Shaping a nanobody against a bacterial transcriptional regulator

The surface this nanobody covers is made of a beta strand, a neighbouring helix and nearby loops. It belongs to a bacterial transcriptional regulatory protein, and it offers both hydrophobic side chains and backbone groups available for hydrogen bonding. All structures and binding changes described here are computed predictions, not measurements.

The target sequence: MTDFMHQVNLDRQDVRILDLLQRDSRISRVHLAEQVNLSASQCYRRLKRLEESGLIARYVTLLNLEKAGFDVCAMVMVSFSKTAANARNRLLQLINDLDEIQECYSASGEYDFVLRVNCTGMRAYSELINKKLLSDTVVAIHSYILMDCLKFSTAVPLQANS

The starting nanobody: EVQLVESGGGVVQPGGSLRLSCAASGFTIDNSPTYWYRQAAGIERELIASIRGDGKKSYVDSVKGRFTISRDNSENTMYLQMNSLRAEDTGLYYCATYPQDGLSYRKVWGQGTLVTVSS

Predicted complex (target, then binder):
């Protein structure tokens, strides 16, 4: 039974709230309400609905990784074995346990996984590859060391749909 | 040309010993993770022994205490010392490792060396 679509309806004020939060979630709720021309209670109800719907997934802090001592960022492409027992799942379990790895995507093409990793230096990167990732589950690894971050944004352009 | 060549296989009686060698050419083994696999007839290749990049050795239970993996970087060769051999150890033995080419690692295999344990 699908008597109800699980879409989040966004009016113009919802979009304005999300635009501000995507850029600075530390904005006070009073200031947020003022910026979007709502009462505090109206803004609170809208924000709660957006959080409960799962559209706002979570709040996190982004660090300046260079200042935190993470000098090496890499995109690591991995092909896993098609013949070793449970290779995909064993590799995924390993990846999930490695804090150096922030993202893992399954991909179509020559490589099966694409990872984004952050390490303190090239020695730590080499150890991640040689001591941890290379195993009987892996056929090949190819990496790009990412040099300058020329653009980074988590904000997406939203449109009102109500 | 990047190549691994196994040698040292042969026919041996139960309880006997063999030492397998895996010589690398076209690259250096150094601290690359290295592996020995075994393939019995009708069964998929199984990992039996490994040396990690940090030097830690691991073995499957069926060979633990009987087999020893090692490497000699000066000879660019890795070894599998097999003691107290059993009929169940019969199979084709392969070595594998990851030559490094810049930021690329791709597993390479040897051709295999046959070990037969029979009375």
């Amino acid at each position: 039974m699908t008597d109800f679509m699980h879409q989040v309806n966004l009016d113009r004020q919802d979009v304005r709230i999300l635009d501000l939060l995507q850029r600075d979630s530390r904005i006070s709720r009073v200031h947020l309400a003022e910026q979007v021309n709502l009462s505090a209670s109206q803004c609170y109800r809208r924000l709660k609905r957006l959080e409960e719907s799962g559209l706002i997934a979570r709040y996190v802090t982004l660090l300046n990784l260079e200042k935190a001592g993470f000098d090496v960022c890499a995109m690591v492409m991995v092909s896993f074995s098609k013949t070793a027992a449970n290779a995909r799942n064993r590799l995924l379990q390993l990846i999930n346990d490695l804090d150096e790895i922030q993202e893992c995507y399954s991909a179509s093409g020559e490589y099966d996984f694409v990872l984004r990793v952050n390490c303190t230096g090239m020695r730590a990167y080499s150890e991640l590859i040689n001591k941890k990732l290379l195993s009987d589950t892996v056929v090949a690894i190819h990496s790009y060391i990412l040099m300058d971050c020329l653009k980074f944004s988590t904000a997406v352009p939203l449109q009102a749909n109500s | 040309e990047v190549q691994l060549v196994e040698s040292g296989g042969g026919v041996v009686q139960p309880g006997g010993s063999l030492r397998l060698s895996c010589a690398a050419s076209g690259f250096t083994i150094d601290n690359s993770p290295t592996y020995w696999y075994r393939q019995a007839a009708g069964i998929e290749r199984e990992l039996i022994a490994s040396i990690r990049g940090d030097g830690k050795k691991s073995y499957v239970d069926s060979v633990k205490g009987r087999f020893t993996i090692s490497r000699d970087n000066s000879e660019n060769t890795m070894y599998l010392q097999m003691n107290s051999l059993r009929a169940e150890d019969t199979g084709l033995y392969y070595c594998a490792t990851y030559p490094q080419d810049g930021l690329s690692y791709r597993k390479v295999w040897g051709q295999g060396t046959l070990v037969t344990v029979s009375s």

Numbering runs sequentially along each chain, without an antibody scheme. The binder's third variable loop, CDR3, lies along the target's strand, where binder residues Leu103, Tyr105 and Lys107 pair backbone to backbone with target Ser143, Ile141 and Val139 respectively. Every swap is in the binder, and each mutant is built from and compared with the best design so far.

What is the net effect of Arg106Ile/Lys107Gln on binding? A predicted loss. Binder Arg106 forms a salt bridge with target Glu110 and rests on target Ala140, while the short, uncharged isoleucine only grazes the strand. Gln107 keeps the lysine's contacts with target Val139, so the lost charge pair may contribute, though the swaps are not separated.

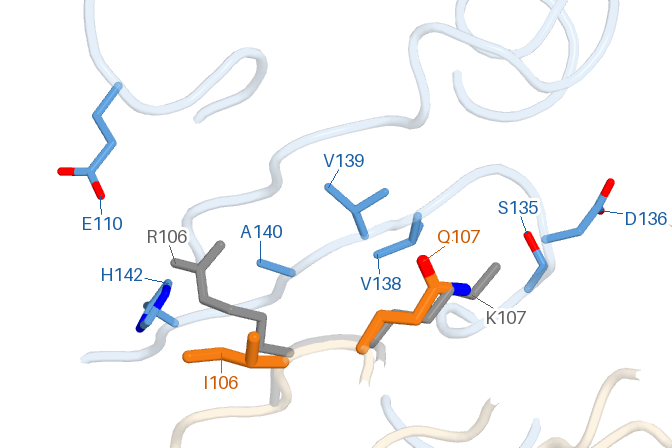
Arg106Ile/Lys107Gln, with old side chains in gray, new ones in orange and target residues, including Glu110, Val139 and Ala140, in blue. The close-ups each come from a single predicted structure, whose polar contacts are dashed; some don't hold up in repeat predictions, and the text doesn't count them.

Would Leu103Ile/Ser104Gly bind less well than the starting design? Yes, far less well in the prediction. Binder Leu103 lies against target Ser143 and Ile145, and binder Ser104 hydrogen bonds to target His142. The mutant cannot be placed reliably, perhaps because glycine removes the hydroxyl and loosens the loop while isoleucine changes the fit.

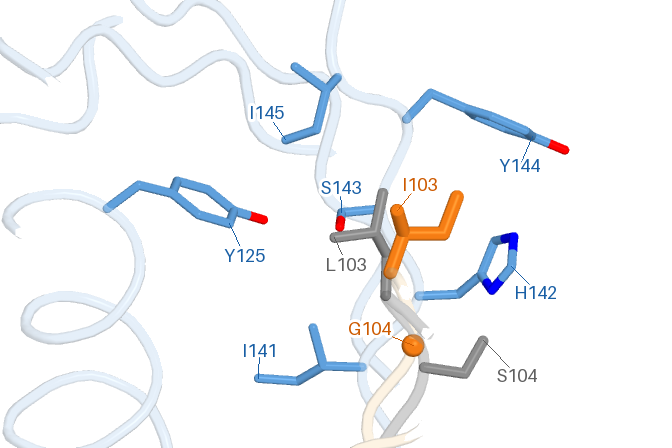
Leu103Ile/Ser104Gly beside target His142, Ser143 and Ile145.

What does Tyr98Asn/Arg106Ala do to affinity? It is predicted to reduce it sharply. Binder Tyr98 normally nestles against target Leu134 and Val138 and hydrogen bonds to the target backbone at Ser135 and Val138. No dependable pose emerges, but asparagine probably lacks that reach, and alanine cannot form the arginine's salt bridge.

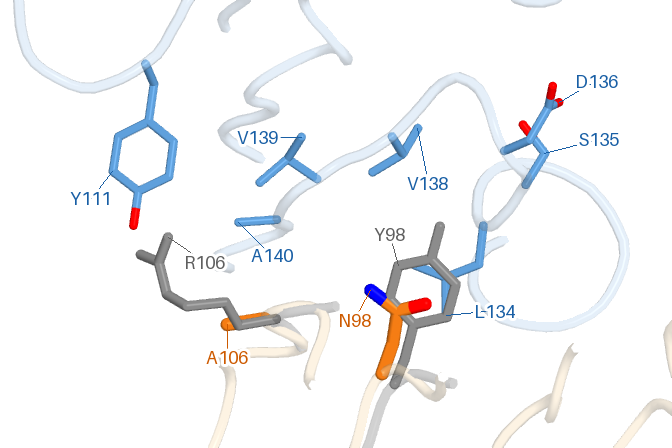
Tyr98Asn/Arg106Ala near target Leu134, Val138 and Ala140.

How does Tyr98Val/Leu103Val alter recognition of the target? Modelled recognition becomes much worse, and the binder's placement is uncertain. Valine is hydrophobic but short, so it may fail to reach target Leu134 from one position and target Ile145 from the other.

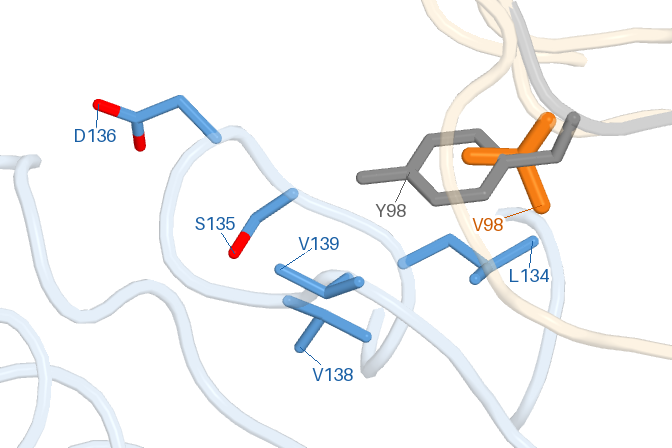
Tyr98Val laid onto the earlier design's pose, near target Leu134, Ser135 and Val138.

Does Leu103Met/Ser104Thr hold the target more firmly? No, it is expected to hold about as firmly. Methionine keeps the leucine's contacts and also reaches target Tyr125, while threonine's hydroxyl preserves the bond to target His142. The added contact brings no clear benefit, and the starting design stays.

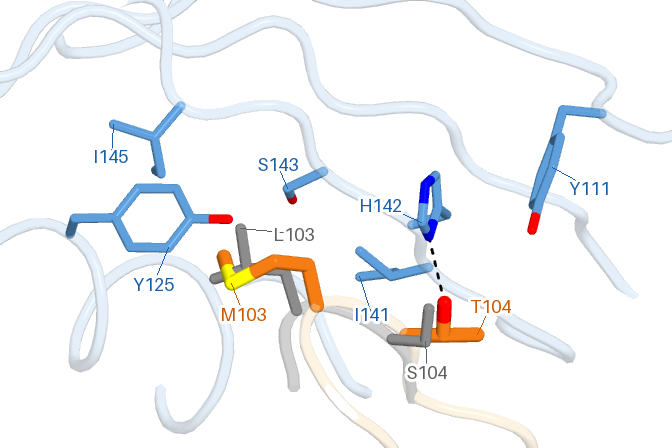
Leu103Met/Ser104Thr with target Tyr125, His142 and Ile145.

What is the net result of Asp54Glu/Arg106Ile? A loss in predicted binding. Either acid at binder position 54 merely brushes target Lys131. Ile106 settles against target His142 but gives up the salt bridge to target Glu110, which looks like a poor trade here.

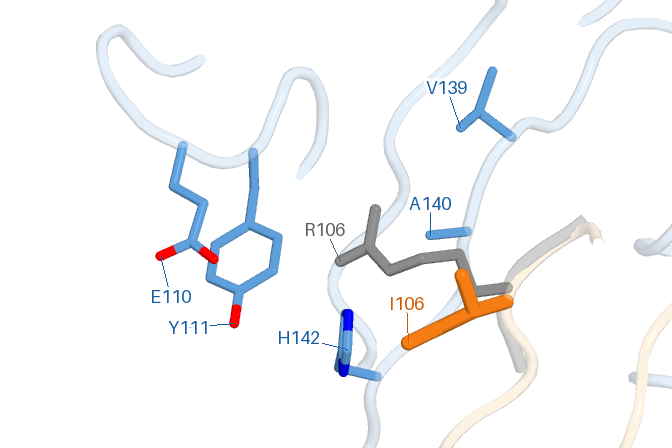
Arg106Ile near target Glu110, Ala140 and His142.

Would Tyr35Trp/Ser104Gly bind less well? Yes, computed binding falls steeply, leaving no trustworthy pose. Binder Tyr35 sits against target Ser135, where tryptophan may be too bulky. Glycine again removes the hydroxyl that bonds to target His142, so either swap could be responsible.

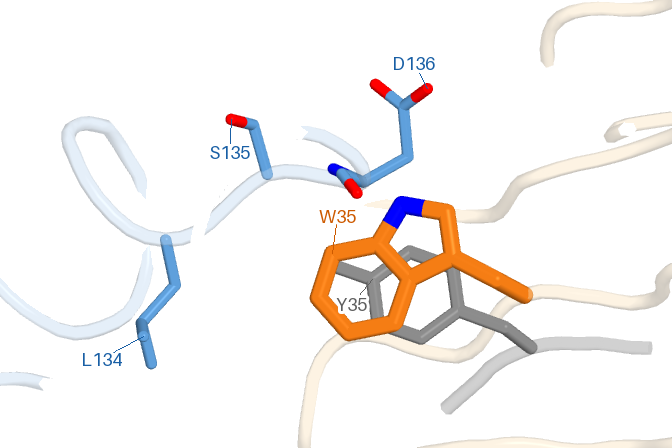
Tyr35Trp beside target Leu134, Ser135 and Asp136.

What happens to affinity with Asn31Asp/Leu103Phe? It is predicted to rise. Phe103 retains the leucine's hold on the strand and extends to Met122 and Tyr125 on the target's helix, a hydrophobic patch suited to an aromatic ring. Binder position 31, in CDR1, goes from no steady contact to skimming target Asn130 and Lys131. The ring seems the likelier contributor, but this mutant does not isolate it. Both swaps carry forward in the best design so far.

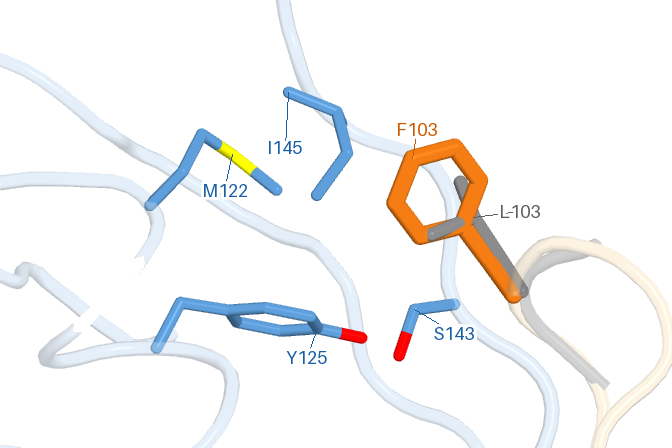
Leu103Phe with target Met122, Tyr125, Ser143 and Ile145.

How does Gly53Asn/Arg106Ile affect recognition? It worsens greatly in the model. In the binder's CDR2, Asn53 turns a glancing contact into a hydrogen bond with the backbone of target Asn130 and packing against target Lys131. Ile106 still meets target Ala140 but loses the salt bridge. These contacts do not explain so large a drop.

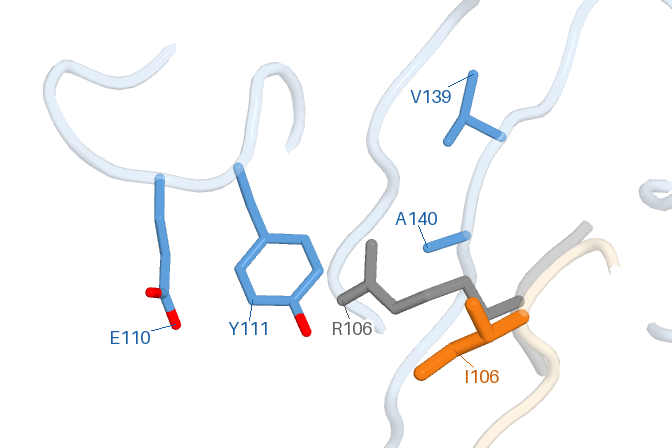
Arg106Ile alongside target Glu110, Val139 and Ala140.

Is the target held more firmly by Tyr105Val/Arg106Met? No, the predicted hold is far weaker, with no reliable placement. Binder Tyr105 ordinarily fits among target Ile129, Leu134 and Ile141, between helix and strand. Valine probably underfills that space, and methionine has no charge to offer target Glu110.

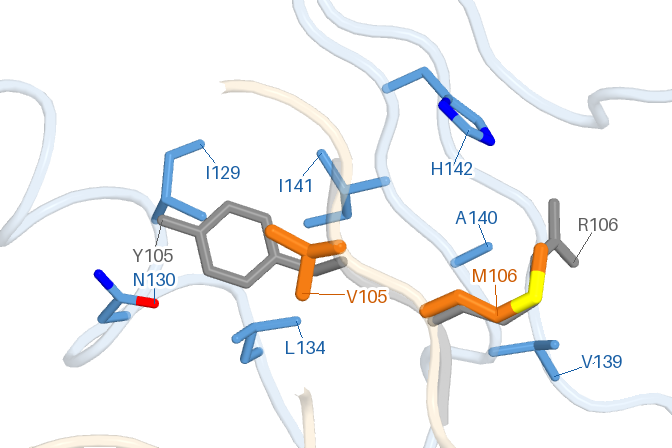
Tyr105Val/Arg106Met near target Ile129, Leu134, Ala140 and Ile141.

On balance, what does Tyr98Trp/Arg106Leu do to binding? It brings a large predicted loss, and the pose is unresolved. Tryptophan is aromatic, but it is bigger than tyrosine and lacks its hydroxyl, so it may suit the target loop around Ser135 poorly. Leucine also removes the charge at binder position 106.

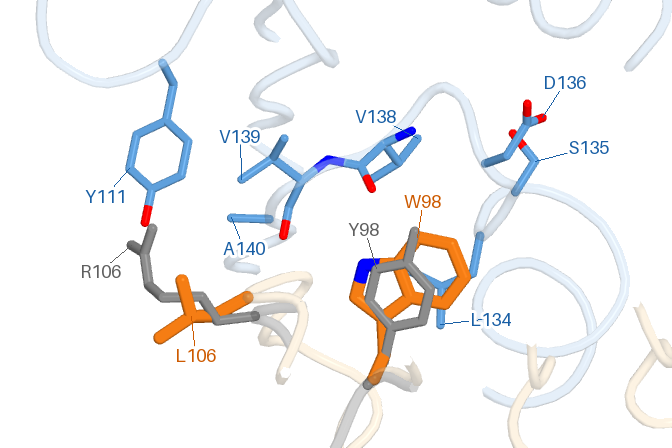
Tyr98Trp/Arg106Leu laid onto the earlier design's pose, near target Leu134, Val138 and Ala140.

Would Tyr35Met/Asp101Glu bind less well than the best design so far? No, it is predicted to bind better, and both swaps are kept. Beforehand, binder Tyr35 touches target Ser135 and Asp136 and hydrogen bonds to the latter's backbone. Methionine keeps only the packing on Asp136. Neither acid at binder position 101 makes steady contact, and binder Tyr105 loses a hydrogen bond it had acquired with target Asn130. The contacts leave this gain unexplained.

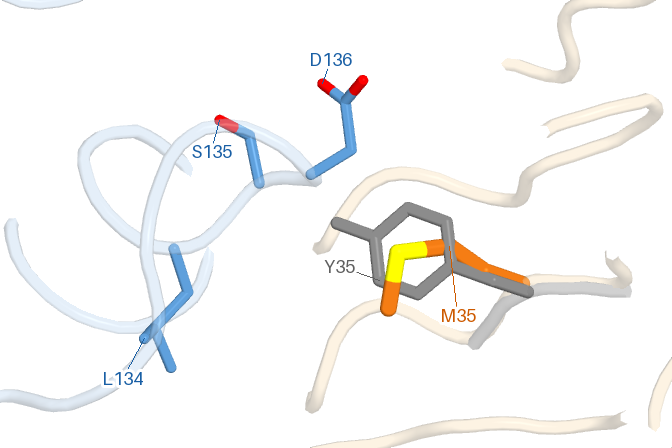
Tyr35Met beside target Leu134, Ser135 and Asp136.

What does Tyr98His/Lys107Leu do to affinity? It leaves predicted affinity about the same and is not adopted. His98 preserves part of the tyrosine's role, touching target Leu134 and bonding to the backbone of target Val138. Leu107 still pairs with target Val139 through its backbone, which requires no lysine side chain.

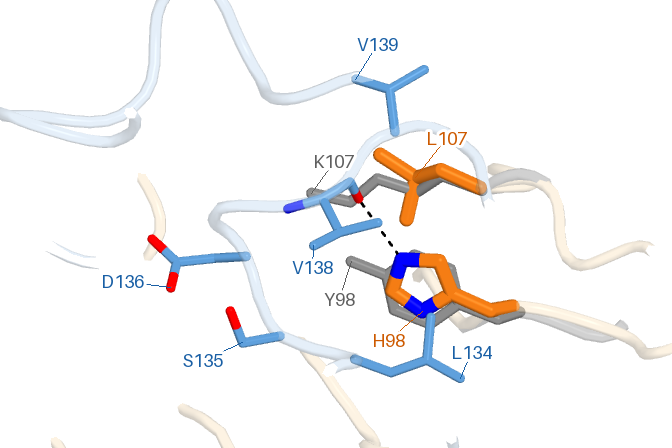
Tyr98His/Lys107Leu with target Leu134, Val138 and Val139.

How does Met35Tyr/Lys107Leu change recognition? Modelled recognition is essentially unchanged, so neither swap is kept. The restored tyrosine packs against target Ser135 and Asp136 and bonds to their backbone, while Leu107 maintains the contacts with target Val139. This cautions against crediting methionine alone for the earlier gain.

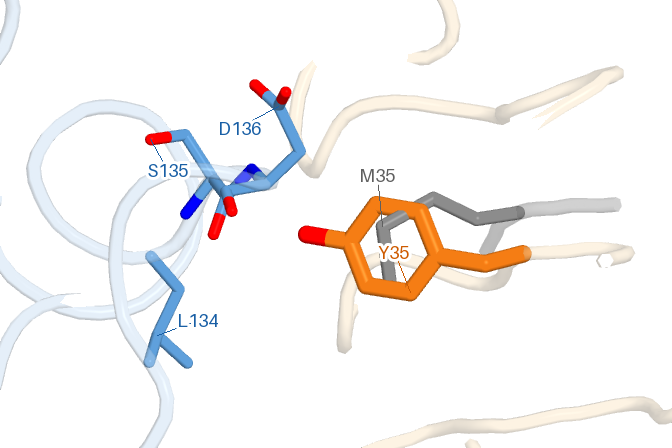
Met35Tyr next to target Leu134, Ser135 and Asp136.

Does Arg106Glu/Lys107Leu give a firmer grip? No, the predicted grip is weaker. Glu106 exchanges the salt bridge for a hydrogen bond and packing with target His142, which binder Ser104 now also leans on. Leu107 keeps its backbone pairing. In this combination, the new contacts apparently fail to cover the cost.

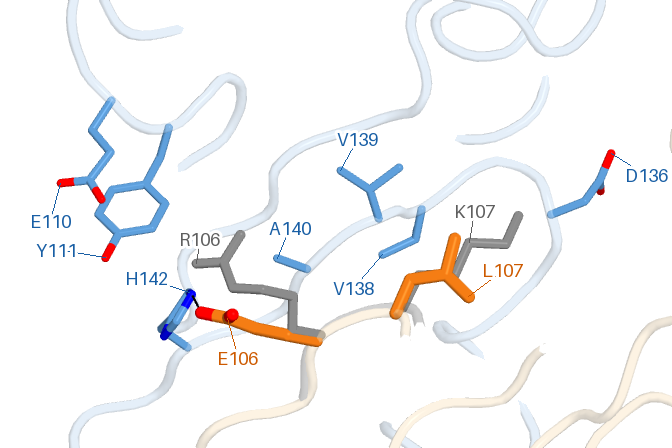
Arg106Glu/Lys107Leu near target Glu110, Val139 and His142.

What is the net effect of Tyr98Gly/Tyr105Val? A large loss in computed binding. With both rings gone the binder shifts: Gly98 hardly reaches target Leu134, and Val105 pairs with target Val139 instead of Ile141. Binder Phe103 loses the helix patch and its backbone bond to target Ser143. New salt bridges from binder Asp30 and Asp31 to target Lys131 do not compensate.

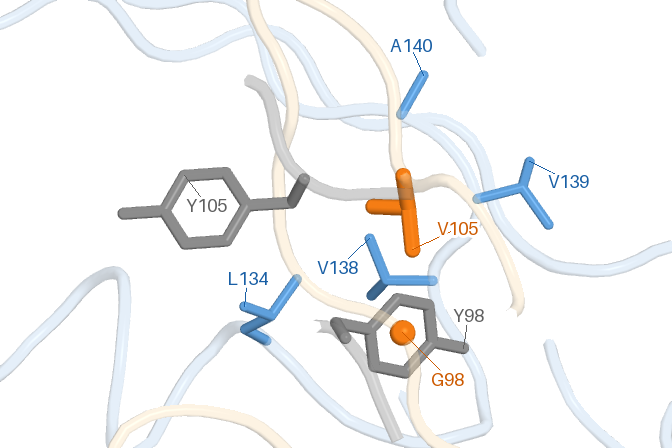
Tyr98Gly/Tyr105Val, with the old binder laid onto the new pose, near target Leu134, Val138 and Val139.

Would Tyr98Leu/Tyr105Val bind less well? Yes, it is expected to bind far less well, and no convincing pose is found. Both binder tyrosines normally press on target Leu134, and smaller aliphatic side chains seem unable to replace their shape and hydrogen bonding.

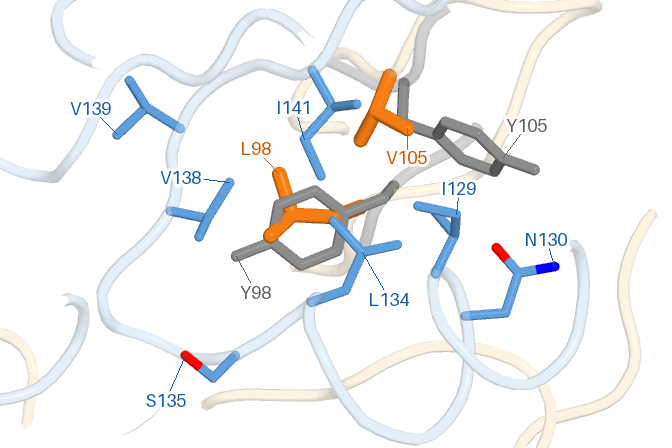
Tyr98Leu/Tyr105Val with target Ile129, Leu134, Val138 and Ile141.

Where does Tyr98His/Arg106Glu leave affinity? About where it was, by prediction, so the swaps are not retained. His98 again holds target Leu134 and the Val138 backbone, while Glu106 only skims target Val139 and Ala140. The salt bridge thus appears dispensable in this combination, and the contacts do not reveal why.

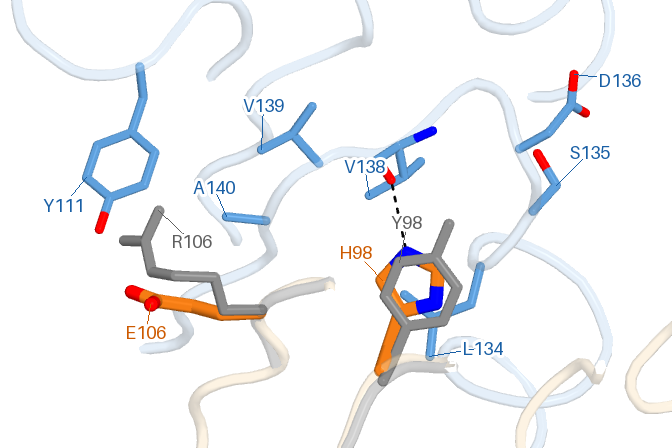
Tyr98His/Arg106Glu near target Leu134, Val138, Val139 and Ala140.

The overall best design carries Asn31Asp/Tyr35Met/Asp101Glu/Leu103Phe. It is predicted to bind far better than the start, with a confidently modelled interface.

Its sequence: EVQLVESGGGVVQPGGSLRLSCAASGFTIDDSPTMWYRQAAGIERELIASIRGDGKKSYVDSVKGRFTISRDNSENTMYLQMNSLRAEDTGLYYCATYPQEGFSYRKVWGQGTLVTVSS

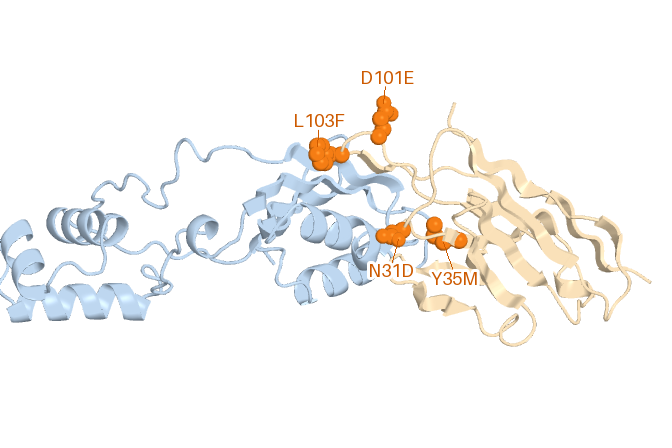
The whole final complex, with the target in pale blue, the binder in pale orange and side chains that differ from the start as orange spheres.

Against this target, the predictions favor a CDR3 that pairs with the strand through the backbone of binder positions 103, 105 and 107 and sets rings against the hydrophobic surface alongside. That means phenylalanine at 103 reaching target Met122 and Tyr125, tyrosine at 105 among target Ile129, Leu134 and Ile141, and tyrosine or histidine at 98 bonding to the target loop. A small hydroxyl side chain at binder position 104 suits target His142. Arginine at 106, facing target Glu110, is the safest choice, although one mutant does as well without it. Binder position 35 accepts methionine or tyrosine and 107 accepts lysine or leucine, while binder Pro33 and Leu47, never varied, rest on target Leu134 and Asp136.

The predictions disfavor glycine at binder position 104, valine at 105, valine or isoleucine at 103, isoleucine at 106, tryptophan at 35 or 98, and removing the ring at 98. Each of these warnings comes from paired swaps, so the blame may be shared.